**Interviewer:** What is the target?

**Designer:** It is a metal transporter from Bacteroidales, possibly just one domain. The site spans helices, strands and loops, mixing hydrophobic and charged side chains. All structures and outcomes here are computed, and none is confirmed by experiment.

**Interviewer:** The target sequence is: MKSILIVEDDITFGMMLKTWLSKKGFQVSSVSTIARAQKYIEVQTVDLILSDLRLPDQEGIDLLKWMNKEQIAIPLIIMTGYADIQSAVQAIKLGAGDI

The starting minibinder, 79 residues long, is: MLSEEEEKERREELKKAVERFKKKYPQIDVDSIMREFSSIDAITLFKALVVFVEVGEWAGEEELITSEGFRKFVREELL

Modelled complex:
Amino acid sequence: MKSILIVEDDITFGMMLKTWLSKKGFQVSSVSTIARAQKYIEVQTVDLILSDLRLPDQEGIDLLKWMNKEQIAIPLIIMTGYADIQSAVQAIKLGAGDI
Amino acid sequence: MLSEEEEKERREELKKAVERFKKKYPQIDVDSIMREFSSIDAITLFKALVVFVEVGEWAGEEELITSEGFRKFVREELL
């Protein structure tokens, strides 16, 4: 069963996504800040992250930067499409030596 | 003051995100969707569309990468 982490401070929208994705058969958790997302990722298995662009404490891009620094290779979708999530997937090979 | 500048910046960011999305998913009629569901906040609707399509692509679910699939989702979950 694949696990999805939602990072969204709009509680109503986050709950809608969680309910919908759970109906699709995913295990879904939701947090409202980047800091809480980081703590969650450190101790729980996550197969996909859905992050809002702007959160109360940081931005979704900052989560991606932290993940790259920590060599955490989880696909990340910025929900406005601003950041290229496929670039984050390619970052799964950090330190692999690709040009 | 700064909130006015921030709103303009966010509108420009959304516009760029929509154009990038249209290039990546030309089979999705974003303009028609945004027009049909104009009673829903545009940012909220677009965020839902991004999640719907990108999760669908990640999971390999063909139904989740169509305009009609998204319209059905909106009617069932957002309205």
């Amino acid at each position: 069963m694949k696990s999805i982490l939602i990072v969204e401070d709009d509680i109503t929208f986050g709950m809608m996504l969680k309910t919908w994705l759970s109906k699709k058969g995913f295990q879904v958790s939701s947090v409202s800040t980047i800091a809480r997302a980081q703590k969650y990722i450190e101790v729980q298995t996550v197969d996909l992250i859905l992050s809002d662009l702007r959160l109360p404490d940081q931005e979704g891009i900052d989560l991606l930067k932290w993940m790259n620094k920590e060599q955490i290779a989880i696909p990340l979708i910025i929900m406005t499409g601003y950041a290229d999530i496929q670039s984050a997937v390619q970052a799964i090979k950090l330190g692999a030596g690709d040009i | 003051m700064l909130s006015e500048e921030e709103e303009k910046e966010r509108r420009e960011e959304l516009k760029k995100a929509v154009e990038r999305f249209k290039k990546k998913y030309p089979q999705i009629d974003v303009d028609s969707i945004m027009r049909e569901f104009s009673s829903i906040d545009a940012i909220t609707l677009f965020k839902a569309l991004v999640v719907f399509v990108e999760v669908g692509e990640w999971a390999g679910e063909e139904e989740l990468i169509t305009s009609e699939g998204f319209r059905k989702f909106v009617r069932e979950e957002l309205l």

How do they meet?

**Designer:** Binder helix 3 lies across the target's Phe13, Trp20 and Met79, while helix 4 covers Met16 and Trp20. From here on, replacements are in the binder and their contact partners belong to the target.

**Interviewer:** The first round changes glutamate 13 to aspartate, leucine 64 to isoleucine and glutamate 77 to arginine. What happens?

**Designer:** The rank is about the same, so the start remains the current lead. On helix 4, Arg77 adds contact with Met16 but trades a salt bridge to Lys23 for a like-charge pairing. A new bridge from binder Glu61 to Lys24 may compensate. The other two new residues make no lasting contact.

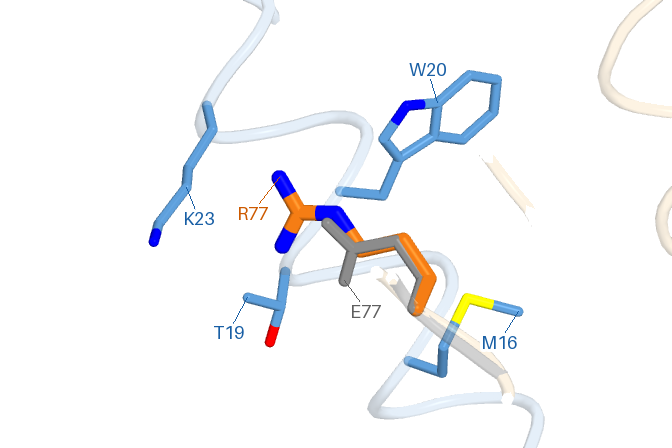
Glutamate 77 to arginine is shown near Met16, Trp20 and Lys23, with the old side chain gray, the new one orange and target residues blue. In every panel, a dashed line is a polar contact in that particular model; a bond that most other predictions lack is treated as absent in the text.

**Interviewer:** And glycine 56 to methionine with leucine 78 to methionine?

**Designer:** That pair ranks higher and becomes the current lead. On helix 3, Met56 reaches Trp20 and Lys24, where glycine has no side chain to offer. On helix 4, Met78 keeps leucine's contact with Met16. Binder Val55 also gains Trp20, so better coverage of that ring may help, though neither replacement is tested alone.

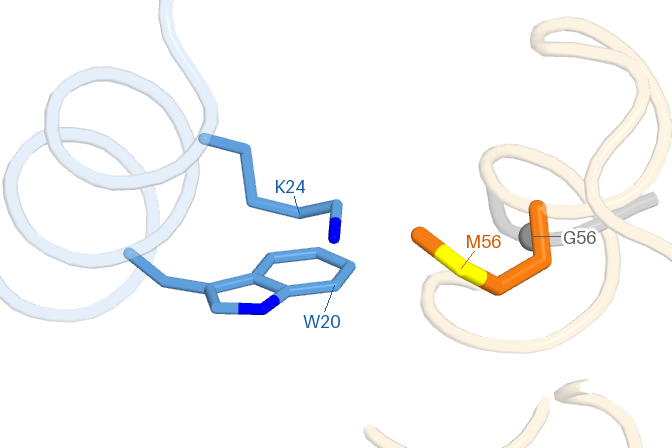
Glycine 56 to methionine is shown beside target Trp20 and Lys24.

**Interviewer:** What about arginine 10 to phenylalanine, arginine 20 to valine and valine 51 to phenylalanine?

**Designer:** The set is inferior by the score. On helix 1, position 10 loses its hydrogen bond to Tyr82, while Val20 meets Ile85 and Gln86. On helix 3, Phe51 spreads beyond Met79 to Phe13, Leu17, Leu50 and Ile77. Crowding or the lost bond could be responsible.

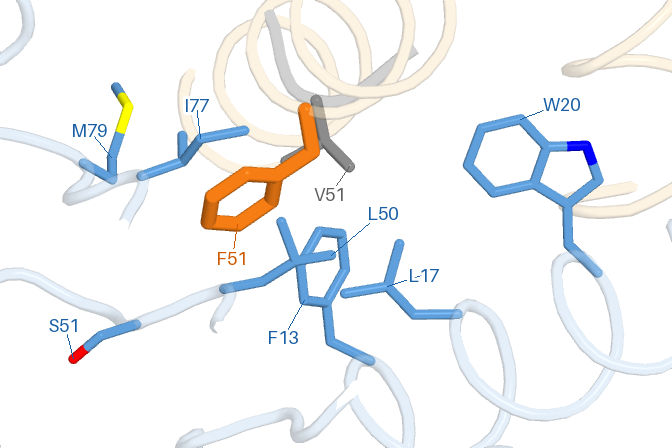
Valine 51 to phenylalanine is shown among target Phe13, Leu17, Leu50 and Met79.

**Interviewer:** How does glutamate 77 to tyrosine fare?

**Designer:** It is predicted to be advantageous and joins the current lead. Tyr77 gives up the salt bridge but lies against Met16, Thr19, Trp20 and Lys23. A broad ring probably suits this largely nonpolar helix face better than a carboxylate. Binder Arg20 also gains hydrogen bonds to Ser87 and the Ala83 backbone.

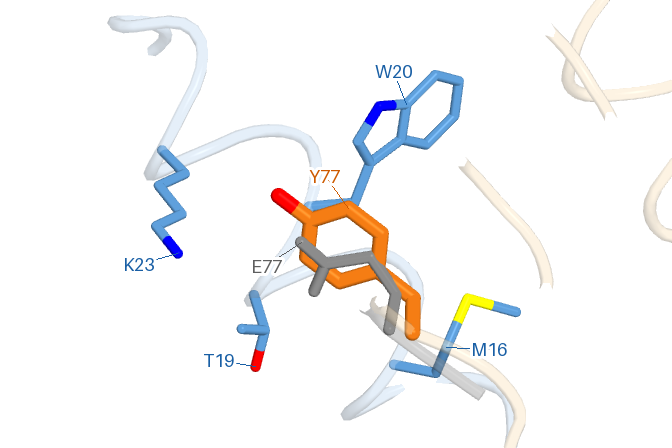
Glutamate 77 to tyrosine is shown against target Met16, Thr19, Trp20 and Lys23.

**Interviewer:** And phenylalanine 52 to alanine?

**Designer:** It ranks lower. This helix 3 position still touches Trp20, but a methyl group presumably buries much less of the indole than a ring does.

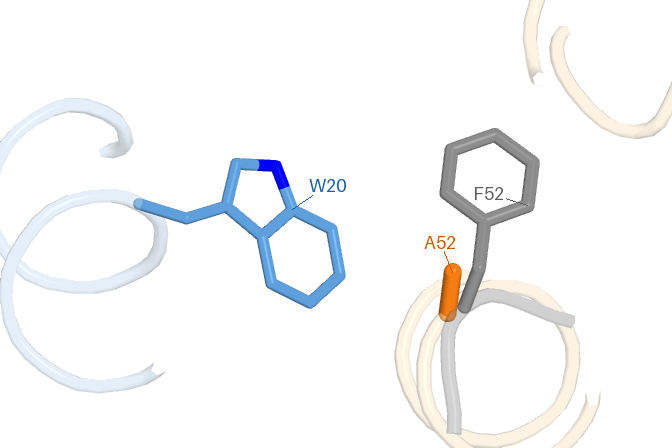
Phenylalanine 52 to alanine is shown beside target Trp20.

**Interviewer:** What comes of phenylalanine 52 to leucine with glutamate 54 to tyrosine?

**Designer:** That design is far less likely to bind, by the model. The two helix 3 positions keep their respective partners, Trp20 and Ile77, while binder Arg10 and Ala17 lose Tyr82. Removing the ring at 52 may hurt again, but its effect cannot be separated from the tyrosine's.

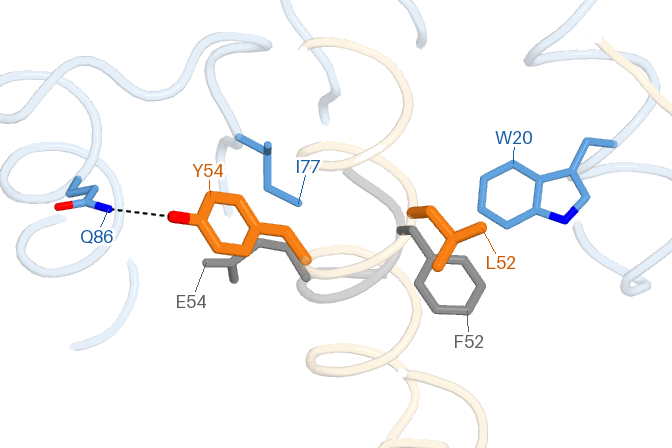
Phenylalanine 52 to leucine and glutamate 54 to tyrosine are shown with target Trp20, Ile77 and Gln86.

**Interviewer:** How about arginine 20 to threonine, phenylalanine 73 to leucine and glutamate 76 to aspartate?

**Designer:** They are predicted to be tolerated, and the current lead stands. Thr20 rests on Tyr82 and Ala83 without arginine's hydrogen bonds. On helix 4, Leu73 keeps Trp20 but loses Met16, and Asp76 drops a salt bridge to Lys23. Those contacts seem dispensable, or new packing from helix 3 offsets them.

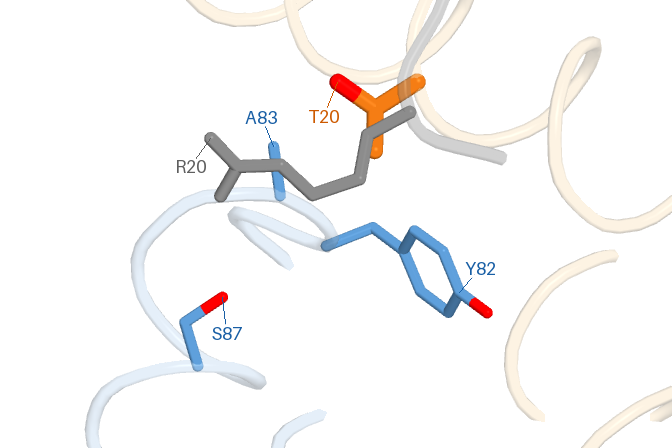
Arginine 20 to threonine is shown near target Tyr82, Ala83 and Ser87.

**Interviewer:** And tyrosine 77 to phenylalanine?

**Designer:** The two rank about level, so tyrosine stays. Phenylalanine has the same partners, suggesting that the ring matters more than the hydroxyl.

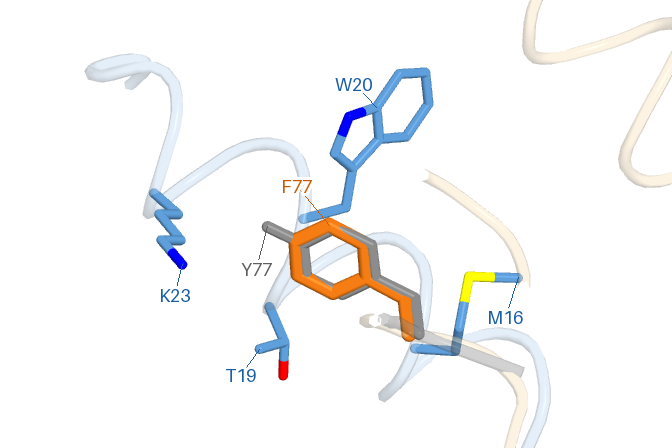
Tyrosine 77 to phenylalanine is shown against target Met16, Thr19, Trp20 and Lys23.

**Interviewer:** What does glutamate 63 to aspartate do?

**Designer:** It changes little by the score and is not kept. Neither acid engages the target steadily from this loop.

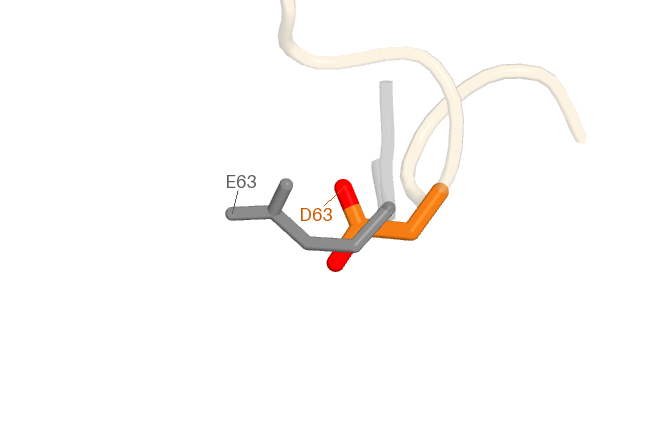
Glutamate 63 to aspartate is shown with no target residue nearby.

**Interviewer:** And tryptophan 58 to tyrosine?

**Designer:** The prediction is that it is tolerated, without displacing the current lead. The smaller ring on helix 3 retains Lys2, Phe26 and Leu48 but loses Ile4, Asp47 and Pro75. Covering part of this patch may be enough.

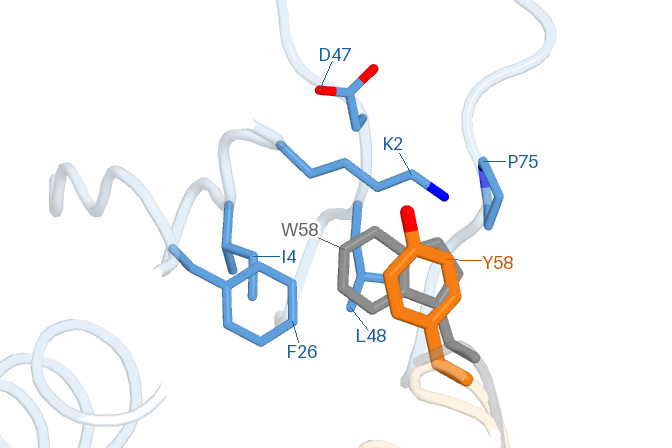
Tryptophan 58 to tyrosine is shown among target Lys2, Ile4, Phe26 and Leu48.

**Interviewer:** The next round has arginine 10 to valine, lysine 47 to alanine and glutamate 61 to aspartate. How does it rank?

**Designer:** Lower, and the binder shifts on the target. Ala47, on helix 3, cannot form lysine's salt bridges to Glu8 and Asp52, a plausible cause that is not isolated here. Position 10 moves from Tyr82 to Val89, while the loop's Asp61 preserves the bridge to Lys24.

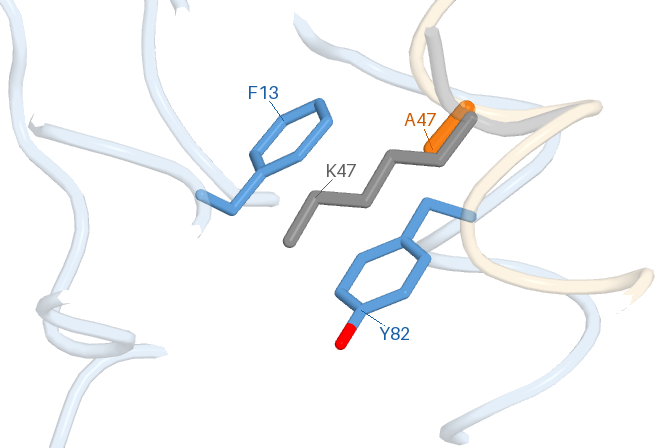
Lysine 47 to alanine is shown near target Phe13 and Tyr82, with the old binder laid onto the new pose.

**Interviewer:** What about glutamate 13 to aspartate, leucine 14 to threonine and phenylalanine 73 to tyrosine?

**Designer:** Together they are predicted to be very damaging. On helix 1, positions 13 and 17 lose Tyr82, and position 14 no longer grazes Gly81. Tyr73 keeps Met16 and Trp20 but brings a hydroxyl into nonpolar surroundings. Either region could account for the drop.

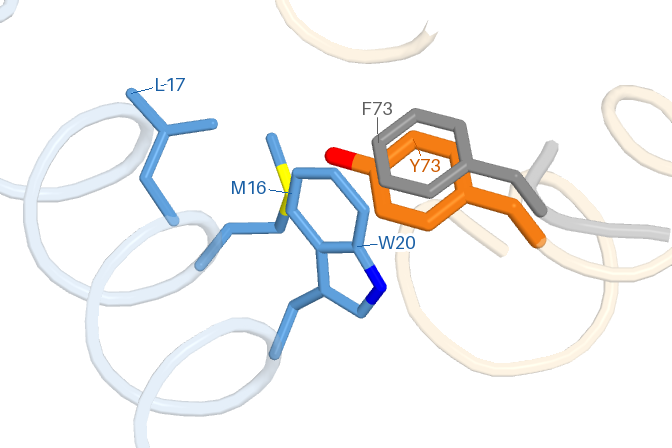
Phenylalanine 73 to tyrosine is shown beside target Met16, Leu17 and Trp20.

**Interviewer:** And tyrosine 25 to tryptophan, valine 51 to alanine and phenylalanine 52 to tryptophan?

**Designer:** This design is superior by the score and becomes the current lead. Trp25, in a loop, has no steady partner. Ala51 still meets Met79 and Trp52 still meets Trp20, while a few contacts elsewhere disappear, so the contacts alone do not explain the gain. A small residue beside a larger ring may seat helix 3 better.

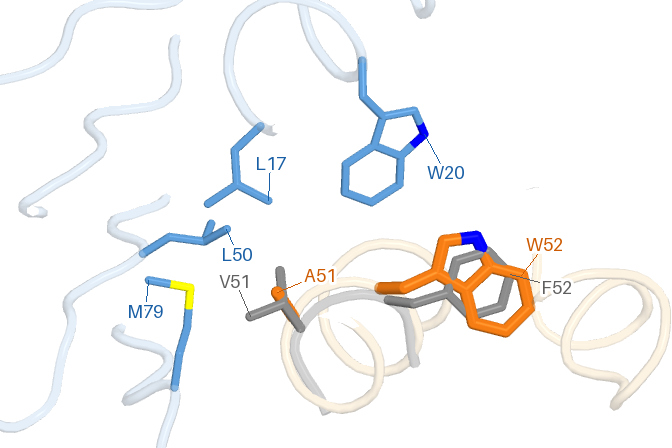
Valine 51 to alanine and phenylalanine 52 to tryptophan are shown with target Leu17, Trp20, Leu50 and Met79.

**Interviewer:** How does alanine 51 to isoleucine compare?

**Designer:** By the model, it is less likely to bind. Isoleucine adds Phe13 to the Met79 contact, but its branched bulk may fit poorly in a tight space.

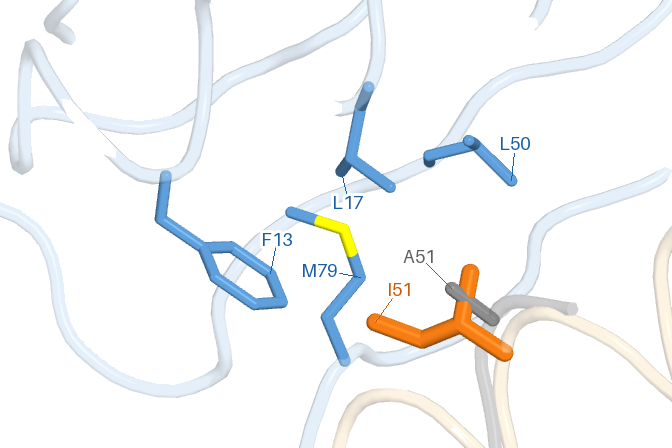
Alanine 51 to isoleucine is shown among target Phe13, Leu17, Leu50 and Met79.

**Interviewer:** And glutamate 54 to isoleucine?

**Designer:** It ranks lower. Ile54 keeps Ile77 and adds Ile99, while binder Val55 exchanges Leu50 for Leu21. Branching near the backbone may disturb how the helix sits.

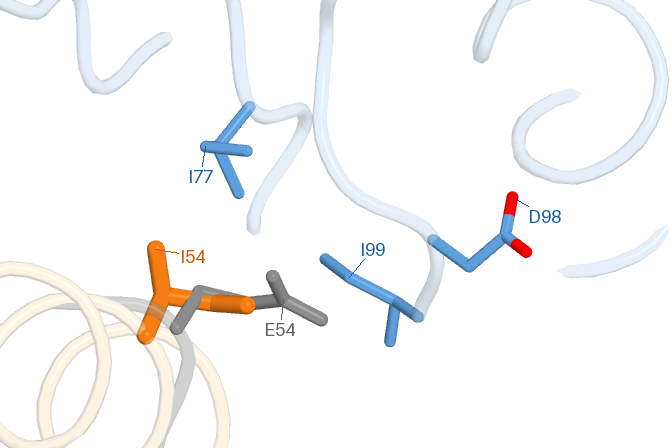
Glutamate 54 to isoleucine is shown near target Ile77, Asp98 and Ile99.

**Interviewer:** What about serine 39 to valine?

**Designer:** It is predicted to be neutral, and serine stays. Neither residue holds a target contact from this loop.

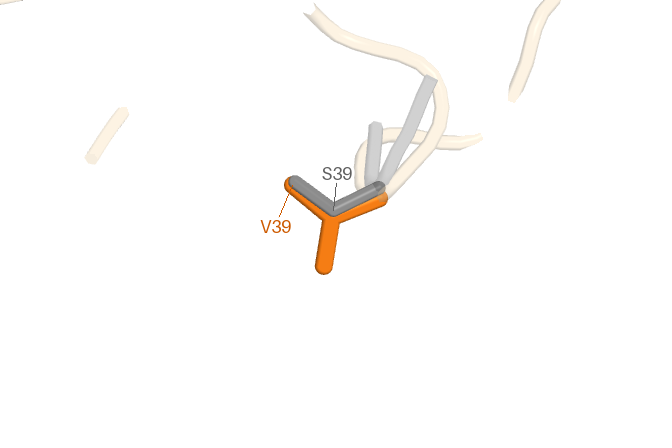
Serine 39 to valine is shown with no target residue in range.

**Interviewer:** And phenylalanine 21 to leucine?

**Designer:** The rank hardly moves, so the current lead holds. This helix 1 position lies outside the interface with either side chain.

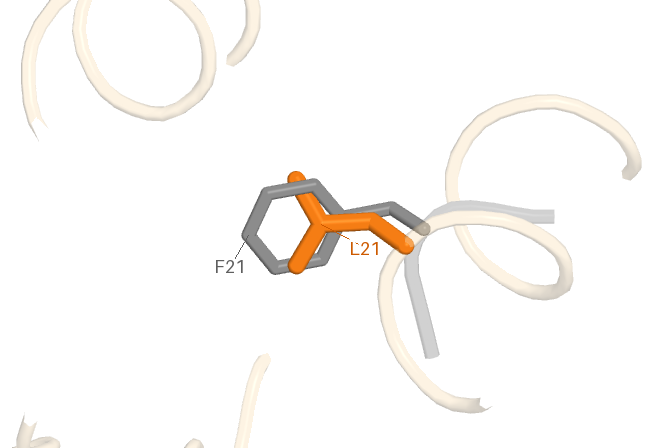
Phenylalanine 21 to leucine is shown without any neighboring target residue.

**Interviewer:** What happens with alanine 51 to leucine?

**Designer:** It is far inferior by the score. Leu51 reaches Phe13, Leu17 and Leu50 besides Met79, but binder Thr44 loses Phe13, and binder Ala17 and Phe46 lose Gly81. Bulk here probably props the surfaces apart, consistent with the phenylalanine and isoleucine rounds.

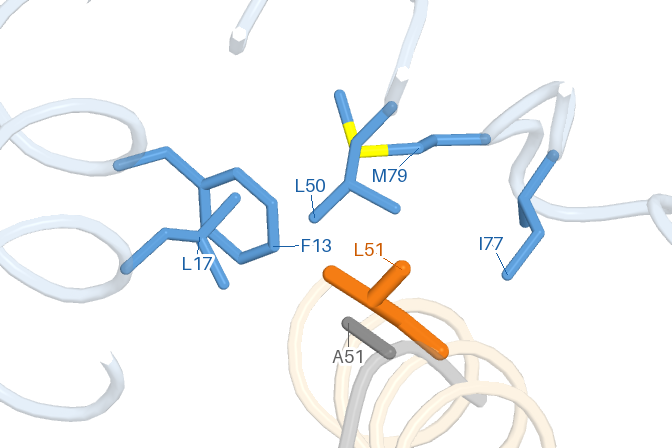
Alanine 51 to leucine is shown among target Phe13, Leu17, Leu50 and Met79.

**Interviewer:** Which design is best overall?

**Designer:** The one carrying Trp25, Ala51, Trp52, Met56, Tyr77 and Met78. It ranks far higher than the start, and its interface is predicted with confidence. Its sequence is: MLSEEEEKERREELKKAVERFKKKWPQIDVDSIMREFSSIDAITLFKALVAWVEVMEWAGEEELITSEGFRKFVREYML

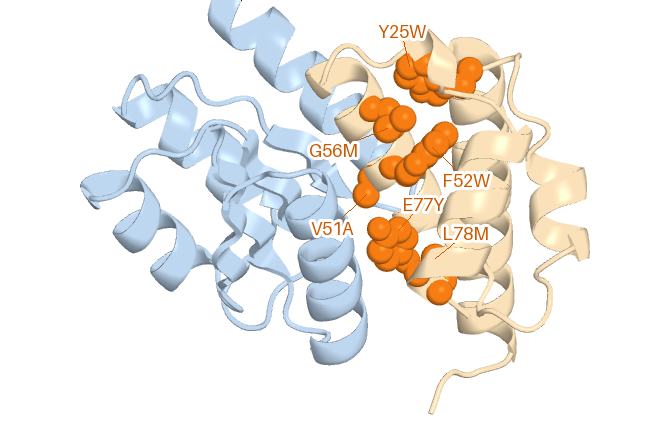
The final complex is shown with the target pale blue, the binder pale orange and side chains that differ from the start as orange spheres.

**Interviewer:** So what does this target want from a binder?

**Designer:** The predictions favor an interface carried by helices 3 and 4, with aromatic rings at binder positions 52 and 77 around target Trp20 and a small residue at 51 against Met79. They support keeping lysine at 47 for Glu8 and Asp52, and nonpolar residues at 73 and 78 near Met16, though that evidence comes from combined replacements. Glutamate is preferred at 54, and either tryptophan or tyrosine serves at 58. They disfavor losing the ring at 52, putting isoleucine at 54 and adding bulk at 51, even when the larger side chain touches more of the target.